The target is the bacterial hydrogenase maturation factor HypA.

Target sequence: MHELSIVCSIVELAAEAAEGRSVRRVTIEIGALSGVEPQALAFCFPEVARGTSLENATLDIREVDAKARCDVCGTEFPTPDILSACPCGSRQFQRLRGEELNIKSIEVEEAA

Starting minibinder sequence: QKLSAEELLEAIDDFVQFFAPVFRFVQREAEEEKEQGGGVAEAVYEMFRAVFRGMFEEFKEEARRN

Computed backbone of the complex, before any changes:
């Protein structure tokens, strides 16, 4: 899992979806447990996007907090890392969110 | 020795991952420097971007040859 490869994939997918139109904004979701550094993506994006339909696009990164629901007590609790457990002490839980890595939306401009 | 496109991609990705904490720190310092009128943190950030650009251009050239 490499941030440069991720940005290249985002640009490729967004450009394909834009079908020749200039892209104004790409919004992605990154879960806290995804292992992906948002600052690294933001750093790479302008240079990877150069010369593509995303050259002037804004990369909007939405970070998603990790949360789980305990199988024992039913409490929803934050899981900021993989070692987190329910306040009741249980490690039997269902993950609700935190592993996201996806394109949420792509905004394009009308063709001239 | 000349690197393959795959080796360049991995090297660039390692560079970005290694310096990611620095990007976060430098970005924060640049915001604080605005009250002093300085641009040192911004200049450091742009230096890293220039290095990245050079490596990424080399990657694109090697990838084009395959």
């Amino acid at each position: 899992m490499h941030e440069l490869s991720i940005v290249c994939s985002i640009v490729e997918l967004a450009a394909e979806a834009a079908e020749g139109r200039s892209v104004r904004r790409v919004t992605i979701e990154i879960g806290a447990l995804s292992g992906v550094e948002p600052q690294a993506l933001a750093f790479c994006f302008p240079e990877v996007a150069r010369g593509t339909s995303l050259e002037n696009a804004t990369l909007d990164i939405r970070e998603v907090d990790a949360k789980a629901r305990c199988d024992v007590c039913g409490t929803e609790f934050p899981t900021p890392d993989i070692l987190s457990a329910c306040p009741c002490g249980s490690r039997q839980f269902q993950r609700l969110r935190g592993e996201e890595l996806n394109i949420k939306s792509i905004e394009v401009e009308e063709a001239a | 020795q000349k690197l393959s496109a795959e080796e360049l991609l991995e090297a660039i990705d390692d560079f970005v991952q290694f310096f990611a904490p620095v990007f976060r720190f430098v970005q924060r310092e640049a915001e604080e420097e605005k009250e002093q009128g300085g641009g040192v943190a911004e200049a450091v950030y742009e230096m890293f971007r220039a290095v990245f650009r050079g490596m990424f251009e080399e990657f694109k050239e090697e990838a084009r040859r395959n």

All structures here are computed, and every verdict on binding is a prediction from a modeled interface, not a measurement.

## Design 1: Asp14 and Gln17

Two swaps go into the binder's first helix: aspartate 14 to lysine and glutamine 17 to glutamate. The starting binder has no reliable placement on the target, so neither old residue has contacts to describe.

Predicted affinity stays about level. The placement is still uncertain, and the starting sequence remains the working design.

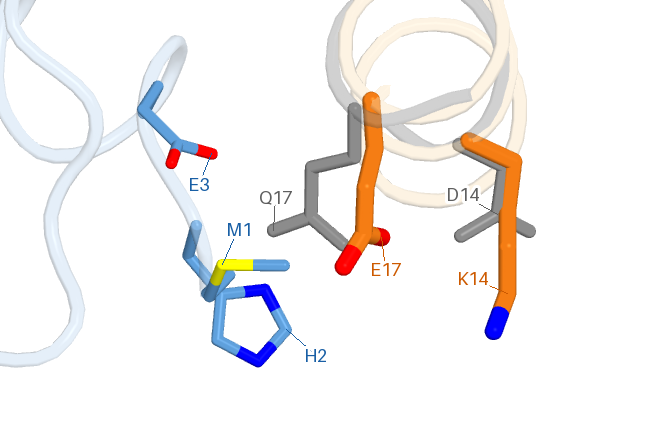
Glutamine 17 to glutamate and aspartate 14 to lysine, with the target's Met1, His2 and Glu3; close-ups show old side chains in gray, new ones in orange and target residues in blue. Throughout, dashed lines are the polar contacts of just the one model drawn; a bond that most other predictions lack is treated as absent in the text.

## Design 2: Phe19

Phenylalanine 19 to tyrosine adds a hydroxyl to a first-helix ring with no established partner on the target.

By the score, the two versions are comparable. The model still cannot settle where the binder sits, and the swap is dropped.

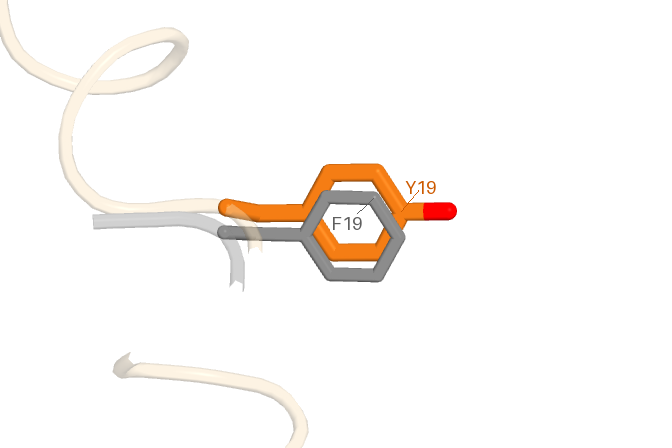
Phenylalanine 19 to tyrosine, with no target residue near enough to draw.

## Design 3: Asp13

Aspartate 13 to glutamate lengthens an acidic side chain on the first helix by one carbon. The aspartate's contacts are likewise unknown.

This swap is predicted to improve binding, and it enters the working design. The binder now has a defined position, with its Glu13 against the target's His2 and Leu4. The glutamate hydrogen-bonds to the backbone of the target's Glu3, Leu4 and Ser5, and to the Ser5 side chain. Backbone NH groups at the start of a helix lack partners and suit a carboxylate. The extra reach probably lets Glu13 cap this target helix, despite the nearby negative charge of the target's Glu3.

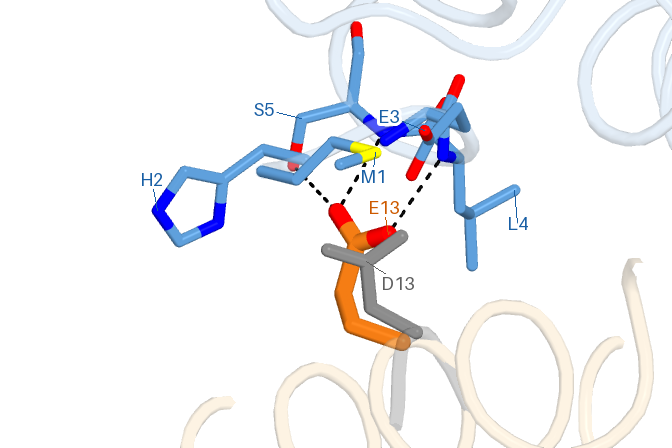
Aspartate 13 to glutamate, with target residues Met1 through Ser5.

## Design 4: Phe23

The binder's Phe23, in the first helix, rests against the target's Phe43. The swap is phenylalanine 23 to isoleucine.

Predicted binding is essentially unchanged, so the working design keeps phenylalanine. Isoleucine touches the same target ring, suggesting that this contact does not need an aromatic side chain.

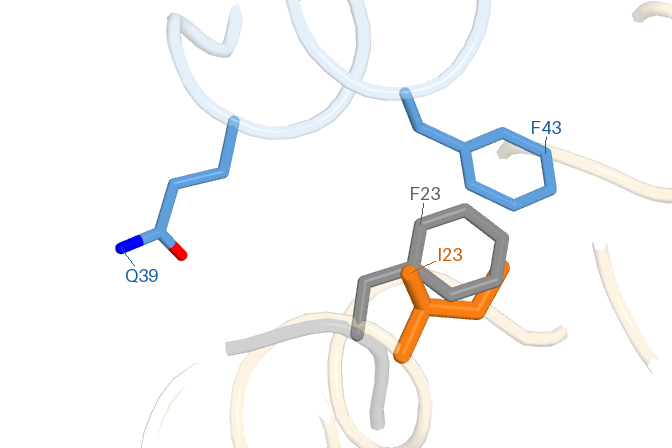
Phenylalanine 23 to isoleucine, with the target's Gln39 and Phe43.

## Design 5: Gln17 and Ala41

This design pairs glutamine 17 to serine with alanine 41 to glutamate. The binder's Gln17 lies against the target's Met1, while Ala41, in the second helix, has no lasting contact with the target.

The pair is on a par with the working design by the score and is not kept. Ser17 only grazes the target's Met1 and Glu3, and Glu41 stays clear of the interface. Close contact with Met1 may therefore matter little.

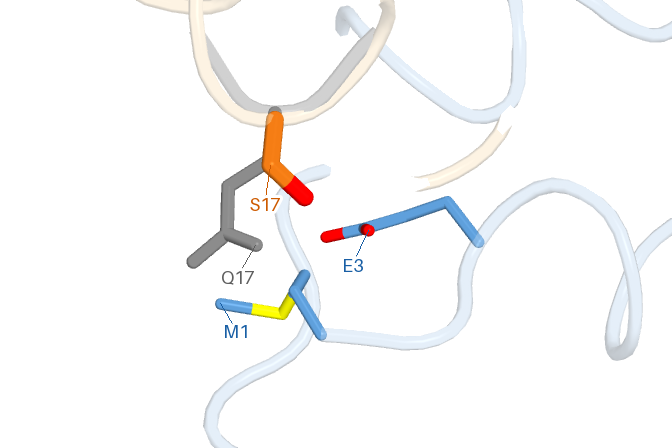
Glutamine 17 to serine, with the target's Met1 and Glu3.

## Design 6: Leu9

Leucine 9 to phenylalanine enlarges a first-helix side chain that touches only the target's Leu4.

Predicted affinity rises, and Phe9 joins Glu13 in the working design. The ring keeps the contact with the target's Leu4 and extends to Ser5 and Cys8. Covering more of this largely nonpolar helix face is the likely benefit.

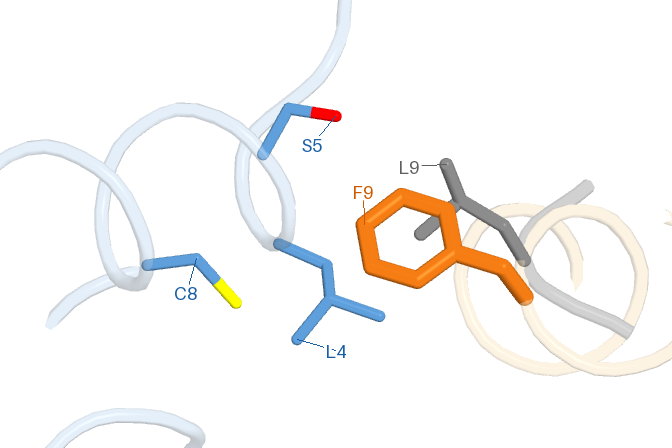
Leucine 9 to phenylalanine, with the target's Leu4, Ser5 and Cys8.

## Design 7: Phe23

Phenylalanine 23 to valine puts a small, branched side chain in place of the binder ring that meets the target's Phe43.

The result is inferior by the score and is set aside. Valine still touches Phe43, so no lost partner explains the drop. Since isoleucine was tolerated in an earlier working design, valine may simply bury too little surface.

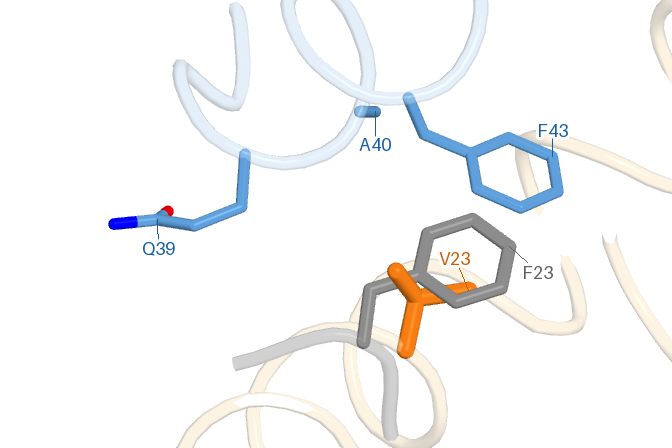
Phenylalanine 23 to valine, with the target's Gln39, Ala40 and Phe43.

## Design 8: Phe9 and Phe48

Two binder rings gain hydroxyls through phenylalanine 9 to tyrosine and phenylalanine 48 to tyrosine. Phe9 covers the target's Leu4, Ser5 and Cys8, and Phe48, in the second helix, adjoins the target's Phe43.

Together they are predicted to impair binding, and neither is kept. Tyr9 hydrogen-bonds to the side chain and backbone of the target's Ser5 but loses Cys8, while Tyr48 still meets Phe43. This design alone cannot show which swap is responsible.

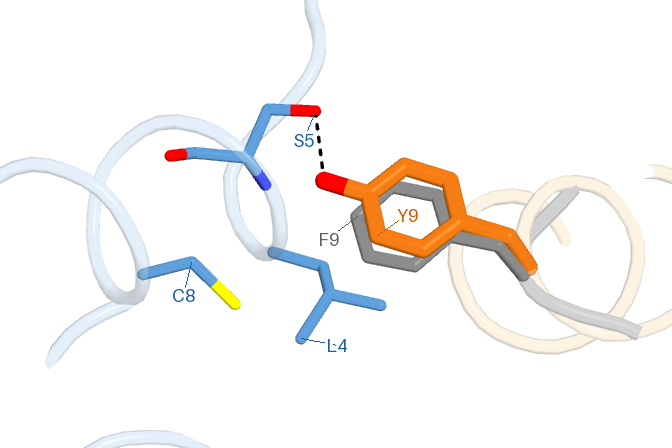
Phenylalanine 9 to tyrosine, with the target's Leu4, Ser5 and Cys8.

## Design 9: Phe9

Here phenylalanine 9 to tyrosine is made alone, again replacing the ring that spans the target's Leu4, Ser5 and Cys8.

Predicted affinity falls, so Phe9 stays. Tyrosine again gains hydrogen bonds to the target's Ser5 and gives up Cys8. In the binder's second helix, Arg49 loses a hydrogen bond to the backbone of the target's Phe43, and Phe56 loses touch with the target's Glu47. Accommodating the hydroxyl may shift the binder, costing more than the new bonds return.

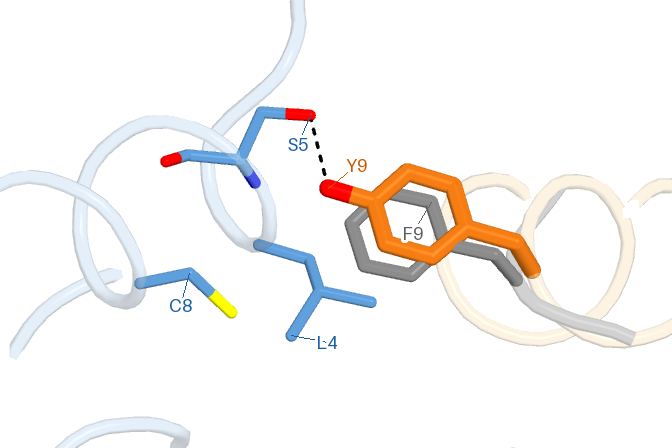
Phenylalanine 9 to tyrosine as a single swap, with the target's Leu4, Ser5 and Cys8.

## Design 10: Glu13 and Arg53

The swaps are glutamate 13 to glutamine and arginine 53 to proline. In the current model, the binder's Glu13 touches the target's His2 and Leu4, hydrogen-bonding to His2 and the Leu4 backbone. Arg53, in the second helix, forms a salt bridge with the target's Glu47 and lies against the like-charged Arg50.

This design is inferior by the score and is discarded. Gln13 keeps similar contacts, with its backbone bond moving to the target's Ser5, while Pro53 touches Glu47 without a salt bridge. The binder's Arg24 and Gln27 gain contacts, but its Phe15 and Arg49 lose interactions with the target's Phe43. A neutral cap, the missing salt bridge or proline's strain on a helix could each contribute.

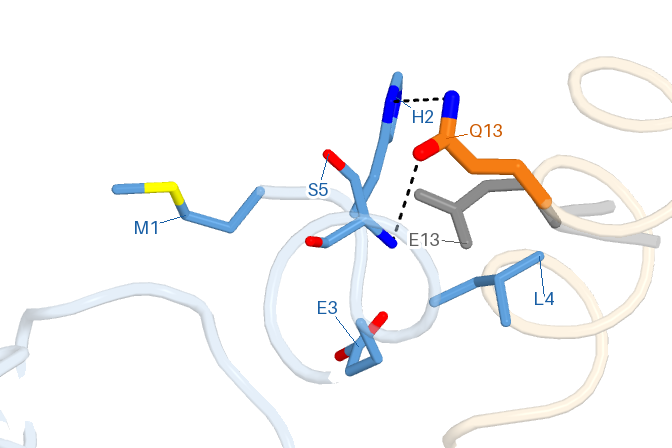
Glutamate 13 to glutamine, with target residues Met1 through Ser5.

## Design 11: Glu13

Glutamate 13 to lysine reverses the charge of the binder residue that hydrogen-bonds to the target's His2 and the backbone of Leu4.

The reversal is predicted to impair binding, and glutamate is retained. Lys13 touches only the target's Leu4 and makes neither bond. The binder's Phe9, Gln17 and Arg49 also each lose an interaction. Although the target's acidic Glu3 is nearby, lysine cannot accept hydrogen bonds from backbone NH groups, which appears to matter more.

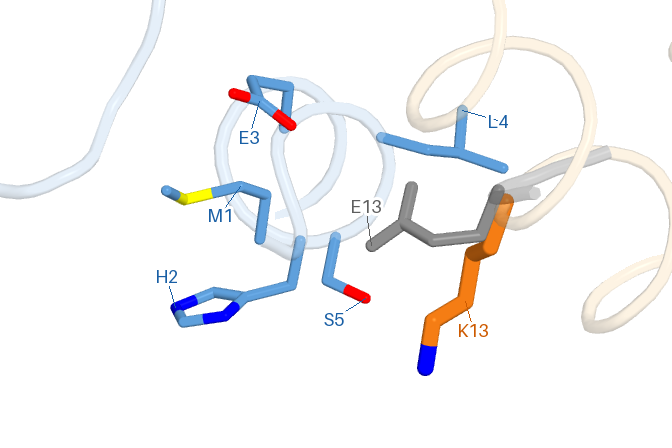
Glutamate 13 to lysine, with target residues Met1 through Ser5.

## Design 12: Phe52

From the binder's second helix, Phe52 touches the target's Leu4, Phe43, Cys44 and Glu47. The swap is phenylalanine 52 to leucine.

Predicted affinity falls sharply, and the swap is rejected. The model can no longer place the binder reliably. The ring bridges two target helices, and leucine, though also hydrophobic, is probably too small or wrongly shaped to fill that space.

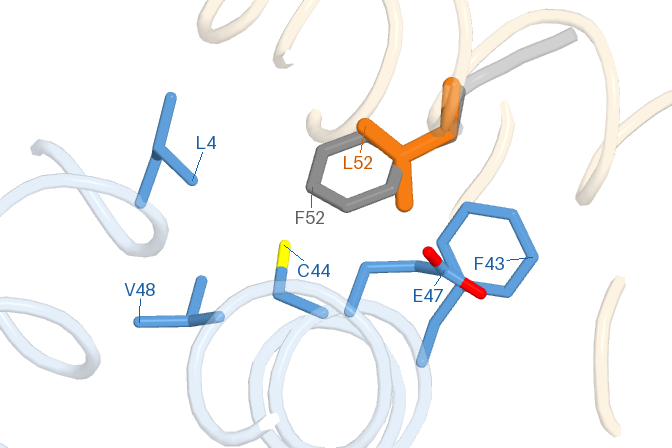
Phenylalanine 52 to leucine, with the target's Leu4, Phe43, Cys44, Glu47 and Val48.

## Design 13: Phe23

Phenylalanine 23 to tyrosine adds a hydroxyl to the first-helix ring beside the target's Phe43.

Predicted affinity holds about steady, leaving the working design as it is. Tyr23 reaches the target's Gln39 and Ala40 as well as Phe43, but a wider footprint need not bring a gain. With the isoleucine and valine results, this suggests that the position accepts varied side chains of sufficient bulk.

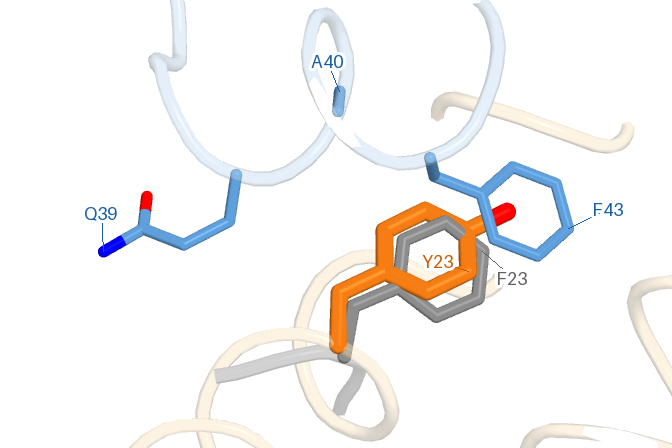
Phenylalanine 23 to tyrosine, with the target's Gln39, Ala40 and Phe43.

## Design 14: Phe56 and Asn66

Phenylalanine 56 to tryptophan comes with asparagine 66 to glutamine. The binder's Phe56, in the second helix, touches the target's Cys8, Glu47 and Val48. Asn66, at the binder's tail, has no regular target partner.

The combination is superior by the score and becomes the working design. Trp56 keeps those contacts, reaches the target's Leu4 and hydrogen-bonds to the Glu47 backbone. Gln66 remains off the interface. Tryptophan's larger ring and NH donor offer a plausible explanation, though neither swap is tested alone.

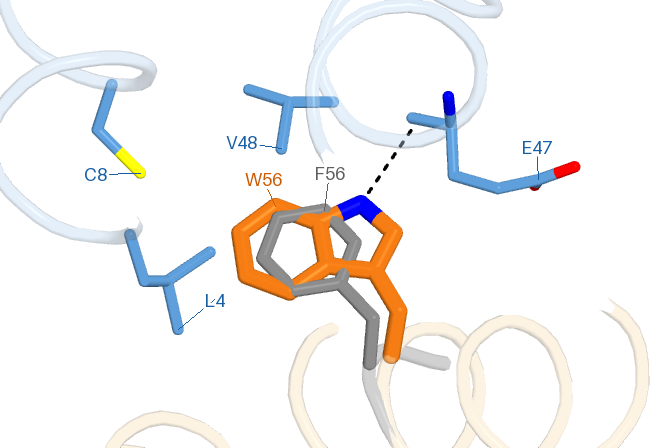
Phenylalanine 56 to tryptophan, with the target's Leu4, Cys8, Glu47 and Val48.

## Design 15: Ala20

Alanine 20 to methionine places a long, flexible side chain in the first helix, where the alanine touches the target's Glu37.

The design is about equal by the score and is not carried forward. Met20 meets the target's Gln39 and Ala40 instead. The binder's Val16 and Phe19 gain contact with the target's Phe43, while its Phe23 parts from that ring and its Arg24 from the target's Gln39. Gains and losses may roughly cancel.

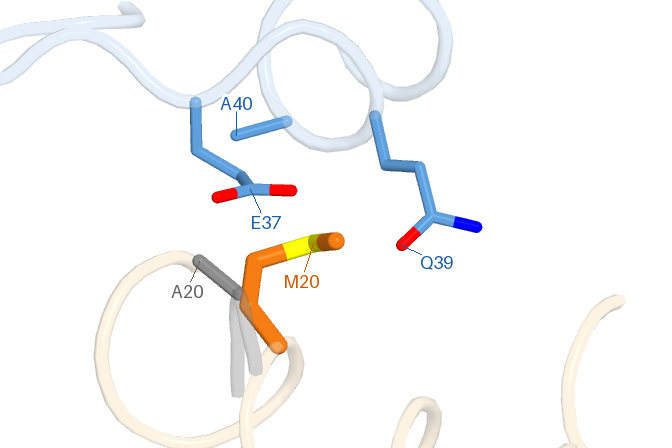
Alanine 20 to methionine, with the target's Glu37, Gln39 and Ala40.

## Design 16: Glu13 and Arg53

This design combines glutamate 13 to tyrosine and arginine 53 to leucine. The binder's Glu13 hydrogen-bonds to the target backbone from Glu3 to Ser5, and its Arg53 forms a salt bridge with the target's Glu47.

The pair is predicted to impair binding severely and is dropped. No dependable placement remains. Losing the helix cap would fit the other results at position 13, but the salt bridge goes too, and their effects cannot be separated.

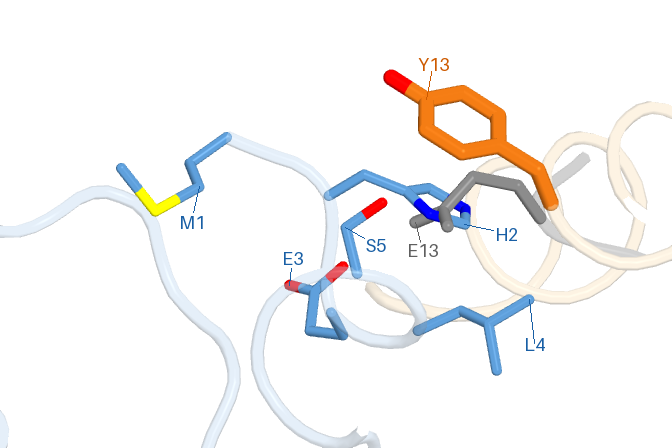
Glutamate 13 to tyrosine, with target residues Met1 through Ser5.

## Design 17: Pro21 and Arg24

The first helix receives proline 21 to leucine and arginine 24 to glycine. The binder's Pro21 has no consistent target contact, whereas Arg24 forms a salt bridge with the target's Glu37 and touches Gln39.

Predicted affinity rises, and both swaps enter the working design. Neither new residue keeps contact with the target, so their own contacts do not explain the gain. The binder's Val16, Phe19 and Arg49 now meet the target's Phe43, while its Phe23 no longer does. Removing a proline may let the helix settle differently, but either swap could be responsible.

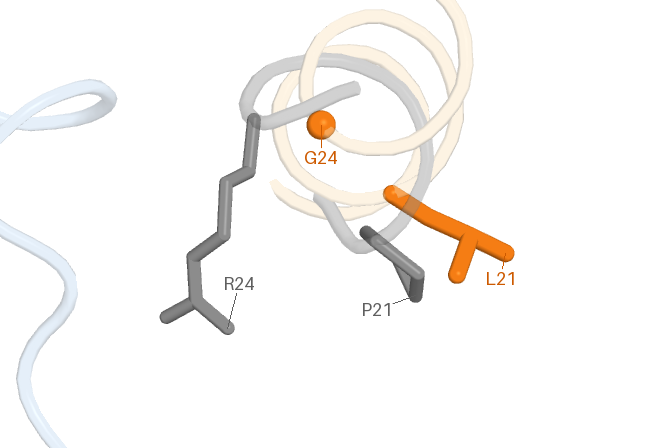
Arginine 24 to glycine and proline 21 to leucine, with the old binder laid onto the new pose and no target residue near enough to draw.

## Design 18: Arg49

Arginine 49 to methionine removes a charge from the binder's second helix. The arginine lies against the target's Phe43 and Pro46, close to the positively charged Arg50.

The swap is predicted to improve binding and is kept. Met49 touches only the target's Phe43, and the binder's Ala20 regains contact with the target's Glu37. Methionine likely suits the aromatic neighbor while removing repulsion from Arg50.

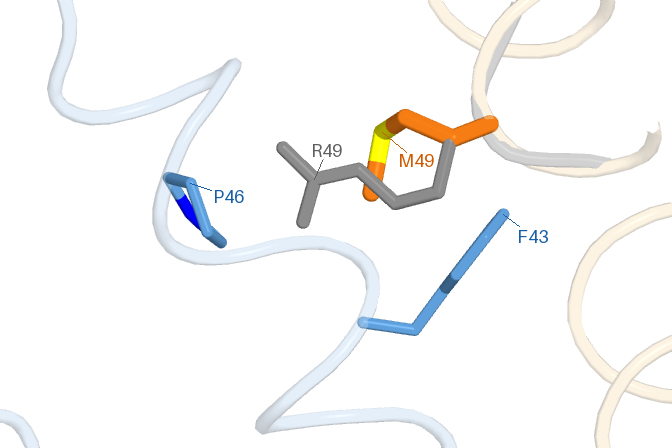
Arginine 49 to methionine, with the target's Phe43 and Pro46.

## What the predictions favor against HypA

Design 18 is the best overall, far superior to the start by the score and with a confidently modeled interface. It carries Phe9, Glu13, Leu21, Gly24, Met49, Trp56 and Gln66.

Final sequence: QKLSAEELFEAIEDFVQFFALVFGFVQREAEEEKEQGGGVAEAVYEMFMAVFRGMWEEFKEEARRQ

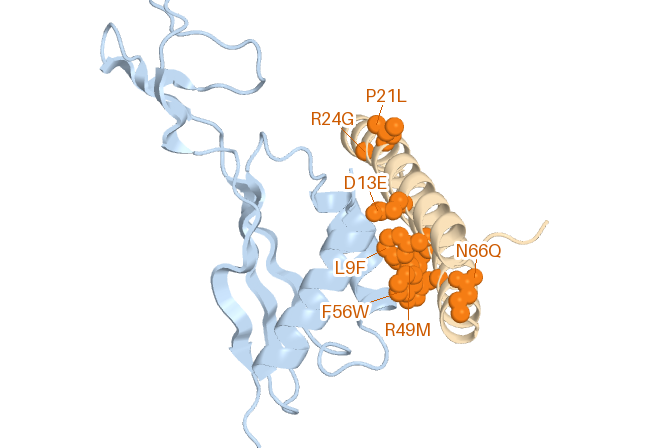
The final complex, with the target in pale blue, the binder in pale orange and side chains that differ from the start as orange spheres.

The predictions favor glutamate at binder position 13, bonded to the target backbone from Glu3 to Ser5, and large aromatic rings at positions 9, 52 and 56. Phe9 covers the target's Leu4, Ser5 and Cys8, Phe52 reaches from Leu4 to Phe43 and Cys44, and Trp56 spans Leu4, Cys8, Glu47 and Val48.

Around the target's Phe43, the favored surface is largely nonpolar, made of the binder's Phe15, Val16, Phe19, Tyr45, Phe48 and Met49. The binder's Arg53 and Glu57 add salt bridges to the target's Glu47 and Arg50, respectively, though neither is tested alone. A salt bridge to the target's Glu37 appears dispensable.

The models argue against aspartate or lysine at binder position 13, tyrosine at 9, leucine at 52, valine at 23 and a positive charge at 49. Extra contacts or hydrogen bonds are no guarantee of a predicted gain, especially when they come at the expense of existing packing.